Interviewer: How does a small protein grip a surface where positive charges, aromatic rings and exposed backbone lie side by side? That is the problem posed by this site on a DUF669 domain-containing protein from Listeria.

The target sequence: MKYNLSDFQSSVPEGIVLFKILEASEDCIFTKKAEEQAVIAMTLEITSPINKRLTETITSYRLFINSHDKSPFYQFLKAVSLALNSSGIDDVKELIGLGGEVDYRRVPSKNSDRTFARFSNWIIWSPPEICHQQLDHYQAEVNDWSDVDDFV

The starting design, a 91-residue minibinder: GMSFKELAKKINKKKVNPKKIVEKLKEVLEKYVDEQELDNQSVFLENLLEDGDDDEDILEKIIDFLKMLDGFDDGIEEEAEEIAKDFGLNQ

This is the structural model for those sequences.
């Protein structure tokens, strides 16, 4: 087929995207002898800043917990701490609902024709509920309105 | 067998090429983590390569990474010894 619409299917373009953390948990990927290796696992909703209809969900994005200042985890946690005006977090659940901008890349898998996400250069916004604006509250109300039966 | 702390000392003394060490570490980690975690660790290792001014500075940063591998998995101790063999460090 010369013009296949599926080849024009809009995935969220690589580059700067908007994100929201939907889920976050701690997990262990190596549970051996001397040291346990911990990760933070997240589900992210990403959105094209140019076309807000382009939204994808990235599940089980993991960051290897690491105190080194060049590690991806440390760089992420630094952005979180700045957004929360804190020295860190007490519970990984504090990540849920945070959003902002991040550099998104699709990395080719060696063993399949699929890709997986790489994120870098996190910019995390302070939670909107600290402002007089209730943007997240409005979005939740809009979602509730979409569930309202107009034909009740 | 050899620990990753011992490996780190030998690597630093011999001034092993840090790019070759990074590529070998990626090979080793591939046996223990999935592709996403390998990519995250690969980004970390590449950040270490880019952050250093010269090979000696980069090796010091890689040594910190190597120390983290001690206790990473029961089988990984054999990997330190194999890496040492690959770089001629096991006399």

Designer: At the outset, the binder's third helix lies across the site, reaching from target S109 and F116 past R118 to P72 and K70. The structures here are computed, and every verdict on binding is a prediction from a modeled interface rather than a measurement. Each design edits the binder and is compared with the reference, the best design so far.

Interviewer: Following E35->D, E37->Q and N40->Q, how does the binder compare with the start?

Designer: It is predicted to bind better, and becomes the reference. N40 only grazes the target, whereas the longer Q40 hydrogen-bonds to the backbone of target R62 and F64. Binder Q37 gains a hydrogen bond to the target's own Q37. D35 keeps its bonds to target S109 and the K110 backbone, though it loses N111. The new amide contacts plausibly help, but the edits share the credit.

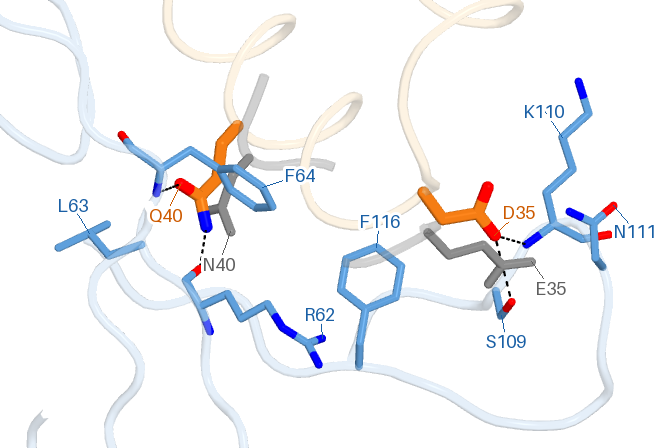
E35->D and N40->Q near target R62, F64, S109 and K110, with old side chains gray, new ones orange and target residues blue. Dashes in these pictures mark polar contacts in a single prediction; the text follows the consensus of the predictions, so the two can differ.

Interviewer: Is there any binding benefit from E30->D, Q40->Y and N47->K?

Designer: None. They are a large predicted liability, leaving no reliable placement for the binder. In the reference, E30 pairs with target K110, while Q40 and N47 bond to target backbone. A bulky tyrosine cannot copy an amide's bonding, and lysine at 47 would put positive charge beside target K70. Either could contribute.

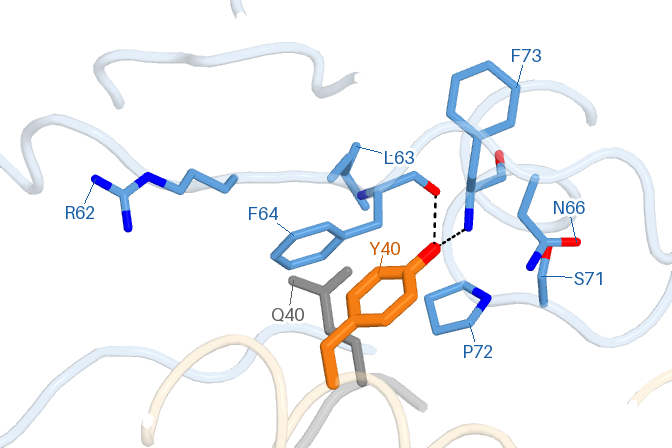
Q40->Y with target R62, L63, F64 and P72.

Interviewer: After E30->M, Y32->H and Q40->V, how well does it bind?

Designer: Probably less well than before, and its position is uncertain. Methionine cannot keep E30's salt bridge to target K110, histidine replaces a ring that rests against target K33, and valine has no polar group to offer the backbone that Q40 holds.

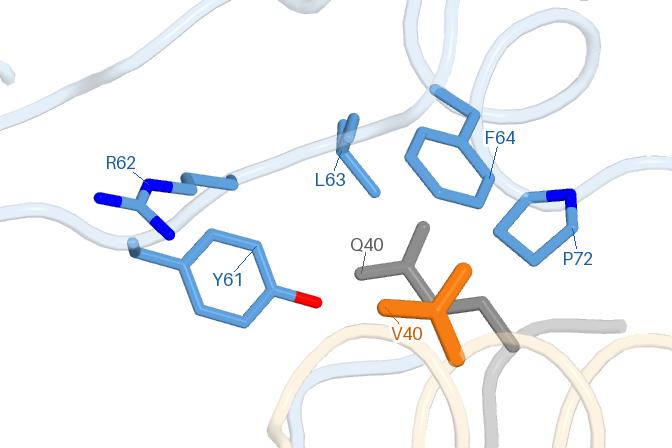
Q40->V with target Y61, R62, L63 and F64.

Interviewer: Were the binder to carry Q40->L, F44->M and D73->N, how would it fare?

Designer: Likely far worse than the reference, with no dependable docking. Leucine is close to glutamine in size but lacks its hydrogen bonds, which suggests that filling the space is insufficient. However, F44's ring against target H68, K70 and S71 goes too. D73 has little contact to lose.

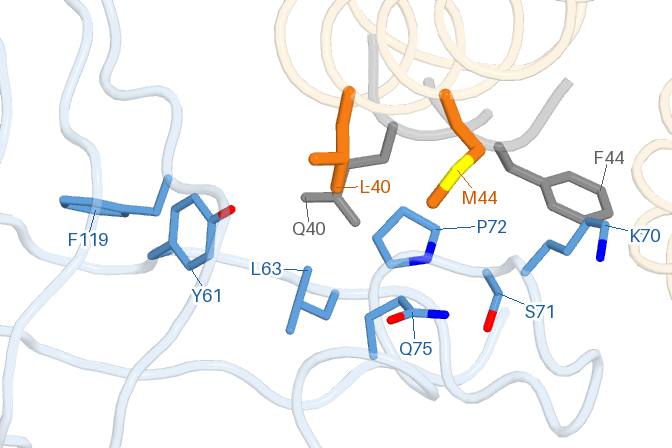
Q40->L and F44->M with target L63, K70, S71 and P72.

Interviewer: How does a design with E30->M, D35->F and F44->L compare?

Designer: It is predicted to bind worse, and it shifts on the target. M30 still touches target K110, but without a salt bridge. F35 gives up the hydrogen bonds to target S109 and K110 and only brushes F116. L44 keeps the neighbors F44 has, so the lost polar contacts seem the likelier cause.

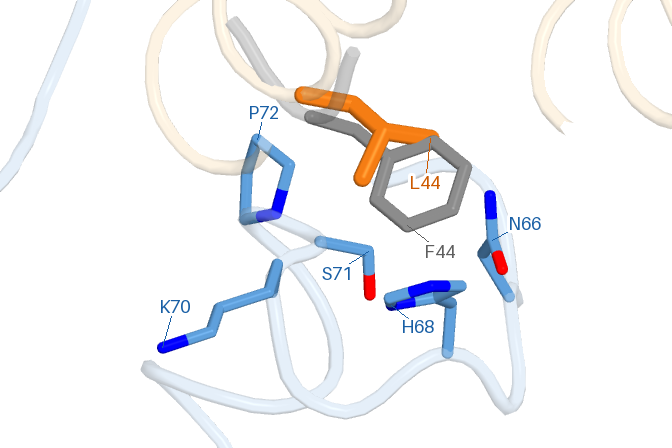
F44->L with target H68, K70 and S71.

Interviewer: Do Q40->K, L48->Y and D51->N bring any benefit?

Designer: No, a heavy predicted cost, and the model cannot settle on a complex. Lysine can donate hydrogen bonds but cannot accept them as Q40 can, and it brings positive charge toward target R62 and R118. Meanwhile, target K70 loses its charged partner D51, and its neighbor L48 becomes bulkier.

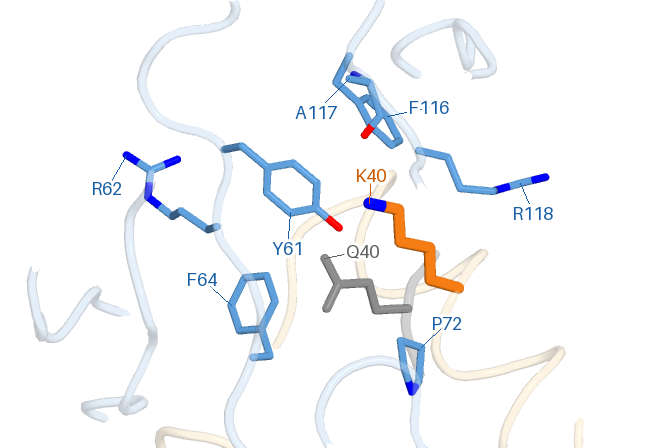
Q40->K, laid onto the earlier design's pose, with target R62, F64, F116 and R118.

Interviewer: How well does it bind after D34->E, L38->F and G71->K?

Designer: Probably better than before, so this is the new reference. D34 only skims the target, but the longer E34 forms a salt bridge with target R62 and leans on F64. F38 makes no lasting contact, and K71 just reaches target E35. The acid's added reach is the most visible explanation, though it isn't isolated.

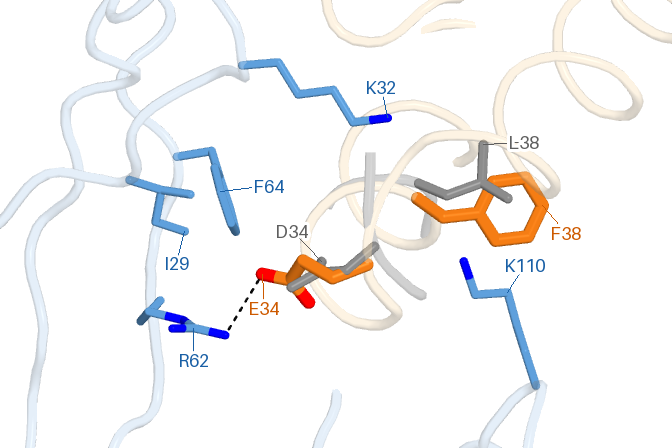
D34->E and L38->F with target I29, K32, R62 and F64.

Interviewer: How would it fare with D35->E, Q37->L and F72->L?

Designer: Likely worse than the reference. E35 keeps the same partners as D35, L37 still lies against target F64, and position 72 is marginal before and after. Binder Q36 loses a bond to the backbone of target S60, but the contacts don't clearly explain the decline.

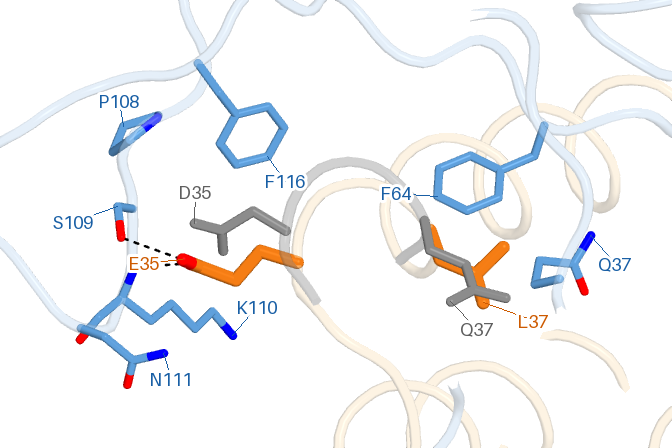
D35->E and Q37->L with target Q37, F64, S109 and F116.

Interviewer: Following Q36->E, D39->E and M68->E, how does it compare?

Designer: It is predicted to bind better, and takes over as the reference. E36 trades backbone hydrogen bonds for a salt bridge to target R62. E39 retains the bridge to target R118, and its longer chain adds contact with V107 and R118 while staying against F116. E68 has no stable partner, although the nearby binder D70 and K71 now bond through backbone to target K33 and T31. Extra acid plausibly suits this arginine-bearing surface.

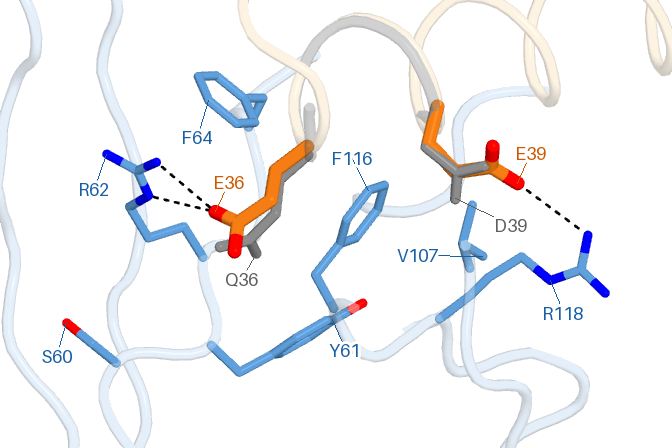
Q36->E and D39->E with target R62, V107, F116 and R118.

Interviewer: Is anything gained from E34->Q, Q40->I and D51->L?

Designer: No, they are a severe predicted liability, and no trustworthy binding position emerges. E34 by now only skirts target R62, so its loss may matter least. Isoleucine removes Q40's capacity to bond to target backbone, and leucine removes the charge that pairs with target K70.

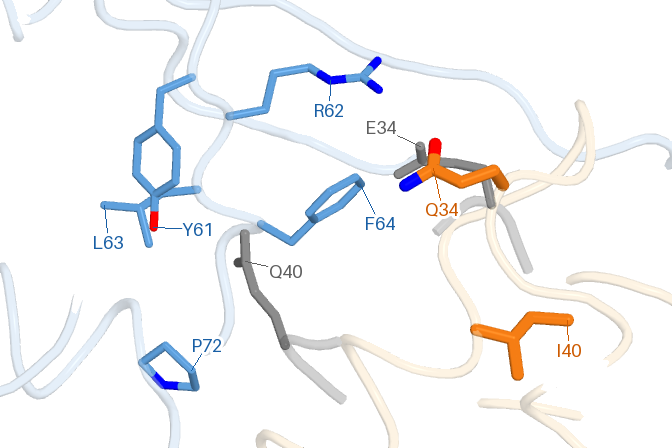
Q40->I and E34->Q, laid onto the earlier design's pose, with target R62, L63, F64 and P72.

Interviewer: After K20->E, I21->L and V43->E, how well does it bind?

Designer: Probably better than before, and these edits carry forward into the reference. Positions 20 and 21 have no sustained target contact in either form. E43 keeps valine's contact with target P72 and adds a salt bridge to R118. That is the likeliest source of the gain, although the binder's more negative overall charge could also help.

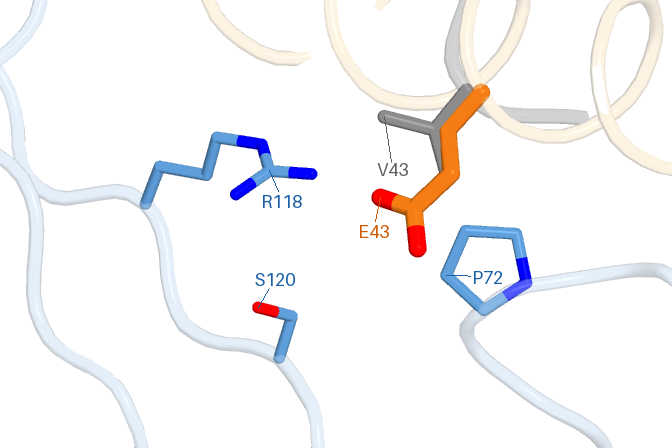
V43->E with target P72, R118 and S120.

Interviewer: Were it to carry E34->Y, F72->Y and D74->S, how would it fare?

Designer: Likely worse than the reference. Y34 gains contact with target T31 and K32. But F72, which in the reference nestles against target T31 and Q37 and bonds backbone to backbone with K32, gives way to a tyrosine that meets target E35 instead. S74 loses the salt bridge to target K33. Those losses seem to outweigh the gain.

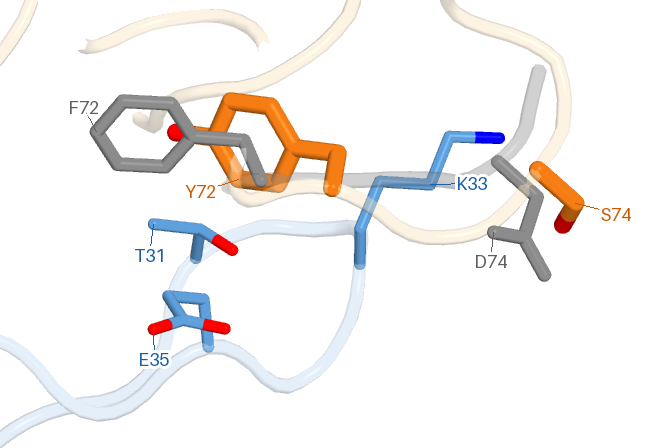
F72->Y and D74->S with target T31, K33 and E35, the old binder laid onto the new pose.

Interviewer: And how does it compare following D35->N, D70->F and F72->L?

Designer: It is predicted to bind far worse. N35 still bonds to target S109 but loses the K110 backbone, perhaps because an amide is a weaker acceptor than a carboxylate. F70 and L72 only brush target K33, and the backbone bonds along target T31 to K33 disappear. Two separate patches suffer together.

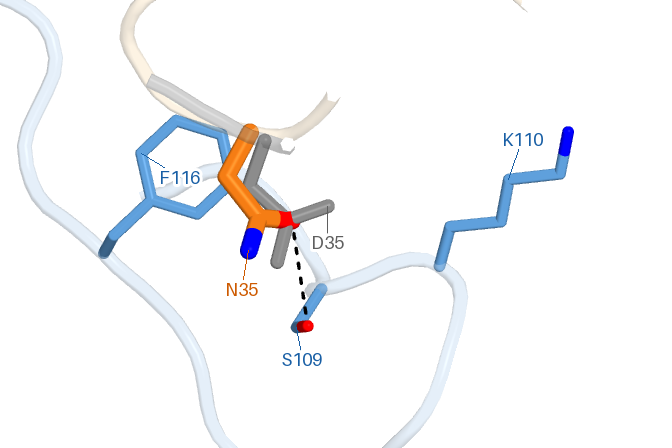
D35->N with target S109, K110 and F116.

Interviewer: Is there any benefit from E39->Q, K61->Q and D73->Q?

Designer: None, and the predicted harm is large. Q39 stays against target V107 and F116 but loses R118, while Q73 loses the salt bridge to target K32. Q61 gains some contact with target K70. Since glutamine nearly matches glutamate in shape, the lost pairing at 39 points to charge, though the overall decline may have several causes.

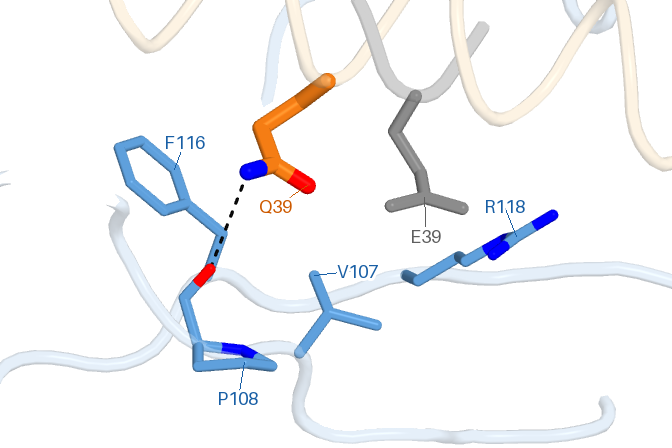
E39->Q with target V107, F116 and R118.

Interviewer: How well does it bind after E36->R, F44->Q and N47->E?

Designer: Probably much less well than before, and where it sits is unclear. Arginine replaces an acid lying against target F116 and near R62, where like charges may repel. Q44 removes the ring beside target H68, K70 and S71. Unlike N47, glutamate has no side-chain hydrogen to donate to the K70 backbone.

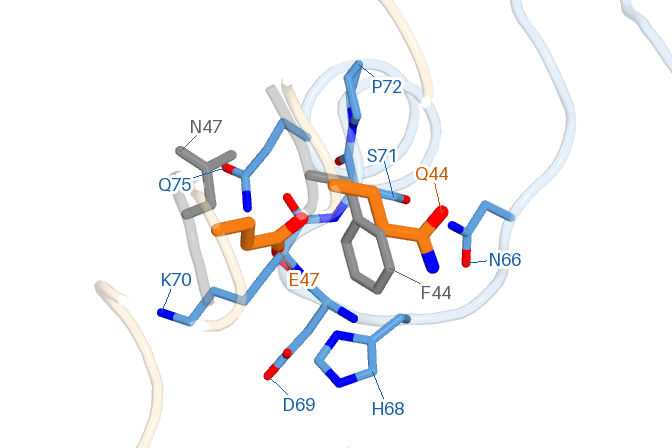
F44->Q and N47->E, laid onto the earlier design's pose, with target H68, K70, S71 and P72.

Interviewer: How would it fare with E36->F, Q37->F and E39->Y?

Designer: Likely far worse than the reference. F36 leaves target F116 for I29, R62 and F64. F37 stays against F64 but loses the hydrogen bond to target Q37, and Y39 keeps only V107, giving up F116 and R118. The rings find surfaces to touch, but apparently cannot replace the polar pairings.

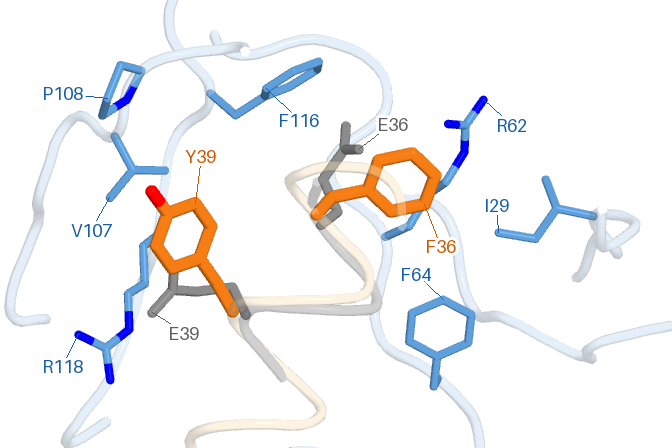
E39->Y and E36->F with target R62, F64, V107, F116 and R118.

Interviewer: Which design comes out best overall?

Designer: The one completed by K20->E, I21->L and V43->E. It also inherits D34->E, E35->D, Q36->E, E37->Q, L38->F, D39->E, N40->Q, M68->E and G71->K. It is predicted to bind far better than the start, with a confidently modeled interface.

Its sequence: GMSFKELAKKINKKKVNPKELVEKLKEVLEKYVEDEQFEQQSEFLENLLEDGDDDEDILEKIIDFLKELDKFDDGIEEEAEEIAKDFGLNQ

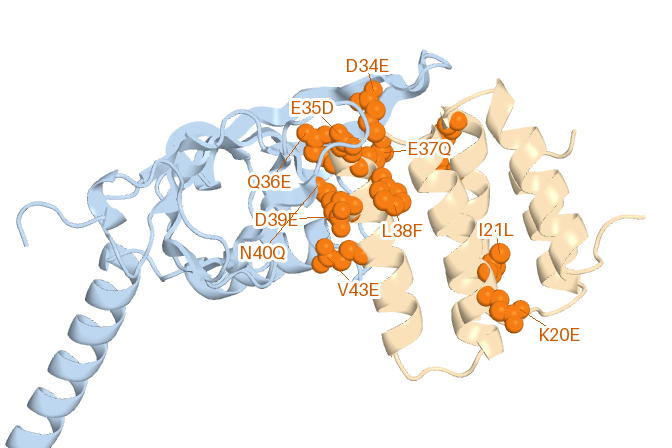
The whole final complex, with the target pale blue, the binder pale orange and side chains that differ from the start as orange spheres.

Interviewer: What does this target want from a binder?

Designer: The predictions favor an acidic helix with well-placed amides. Binder Q40 bonds to the backbone of target R62 and F64, and every design that replaces it loses its reliable placement, though always alongside other edits. Amides also suit binder positions 37 and 47, facing target Q37 and the K70 backbone.

Glutamates at 39 and 43 pair with target R118 while covering nonpolar surface, and E36 rests on F116. Aspartate at 35 suits the target's S109 and K110 loop. Binder F44, L48 and D51 surround target K70 with nonpolar contact and opposite charge. In a second patch, binder F72 and its neighbors' backbone hold target T31 to K33, with D73 and D74 pairing with the lysines.

The predictions argue against neutralizing these acids, putting positive charge on the third helix's binding face, or trading its hydrogen-bonding side chains for hydrophobic bulk.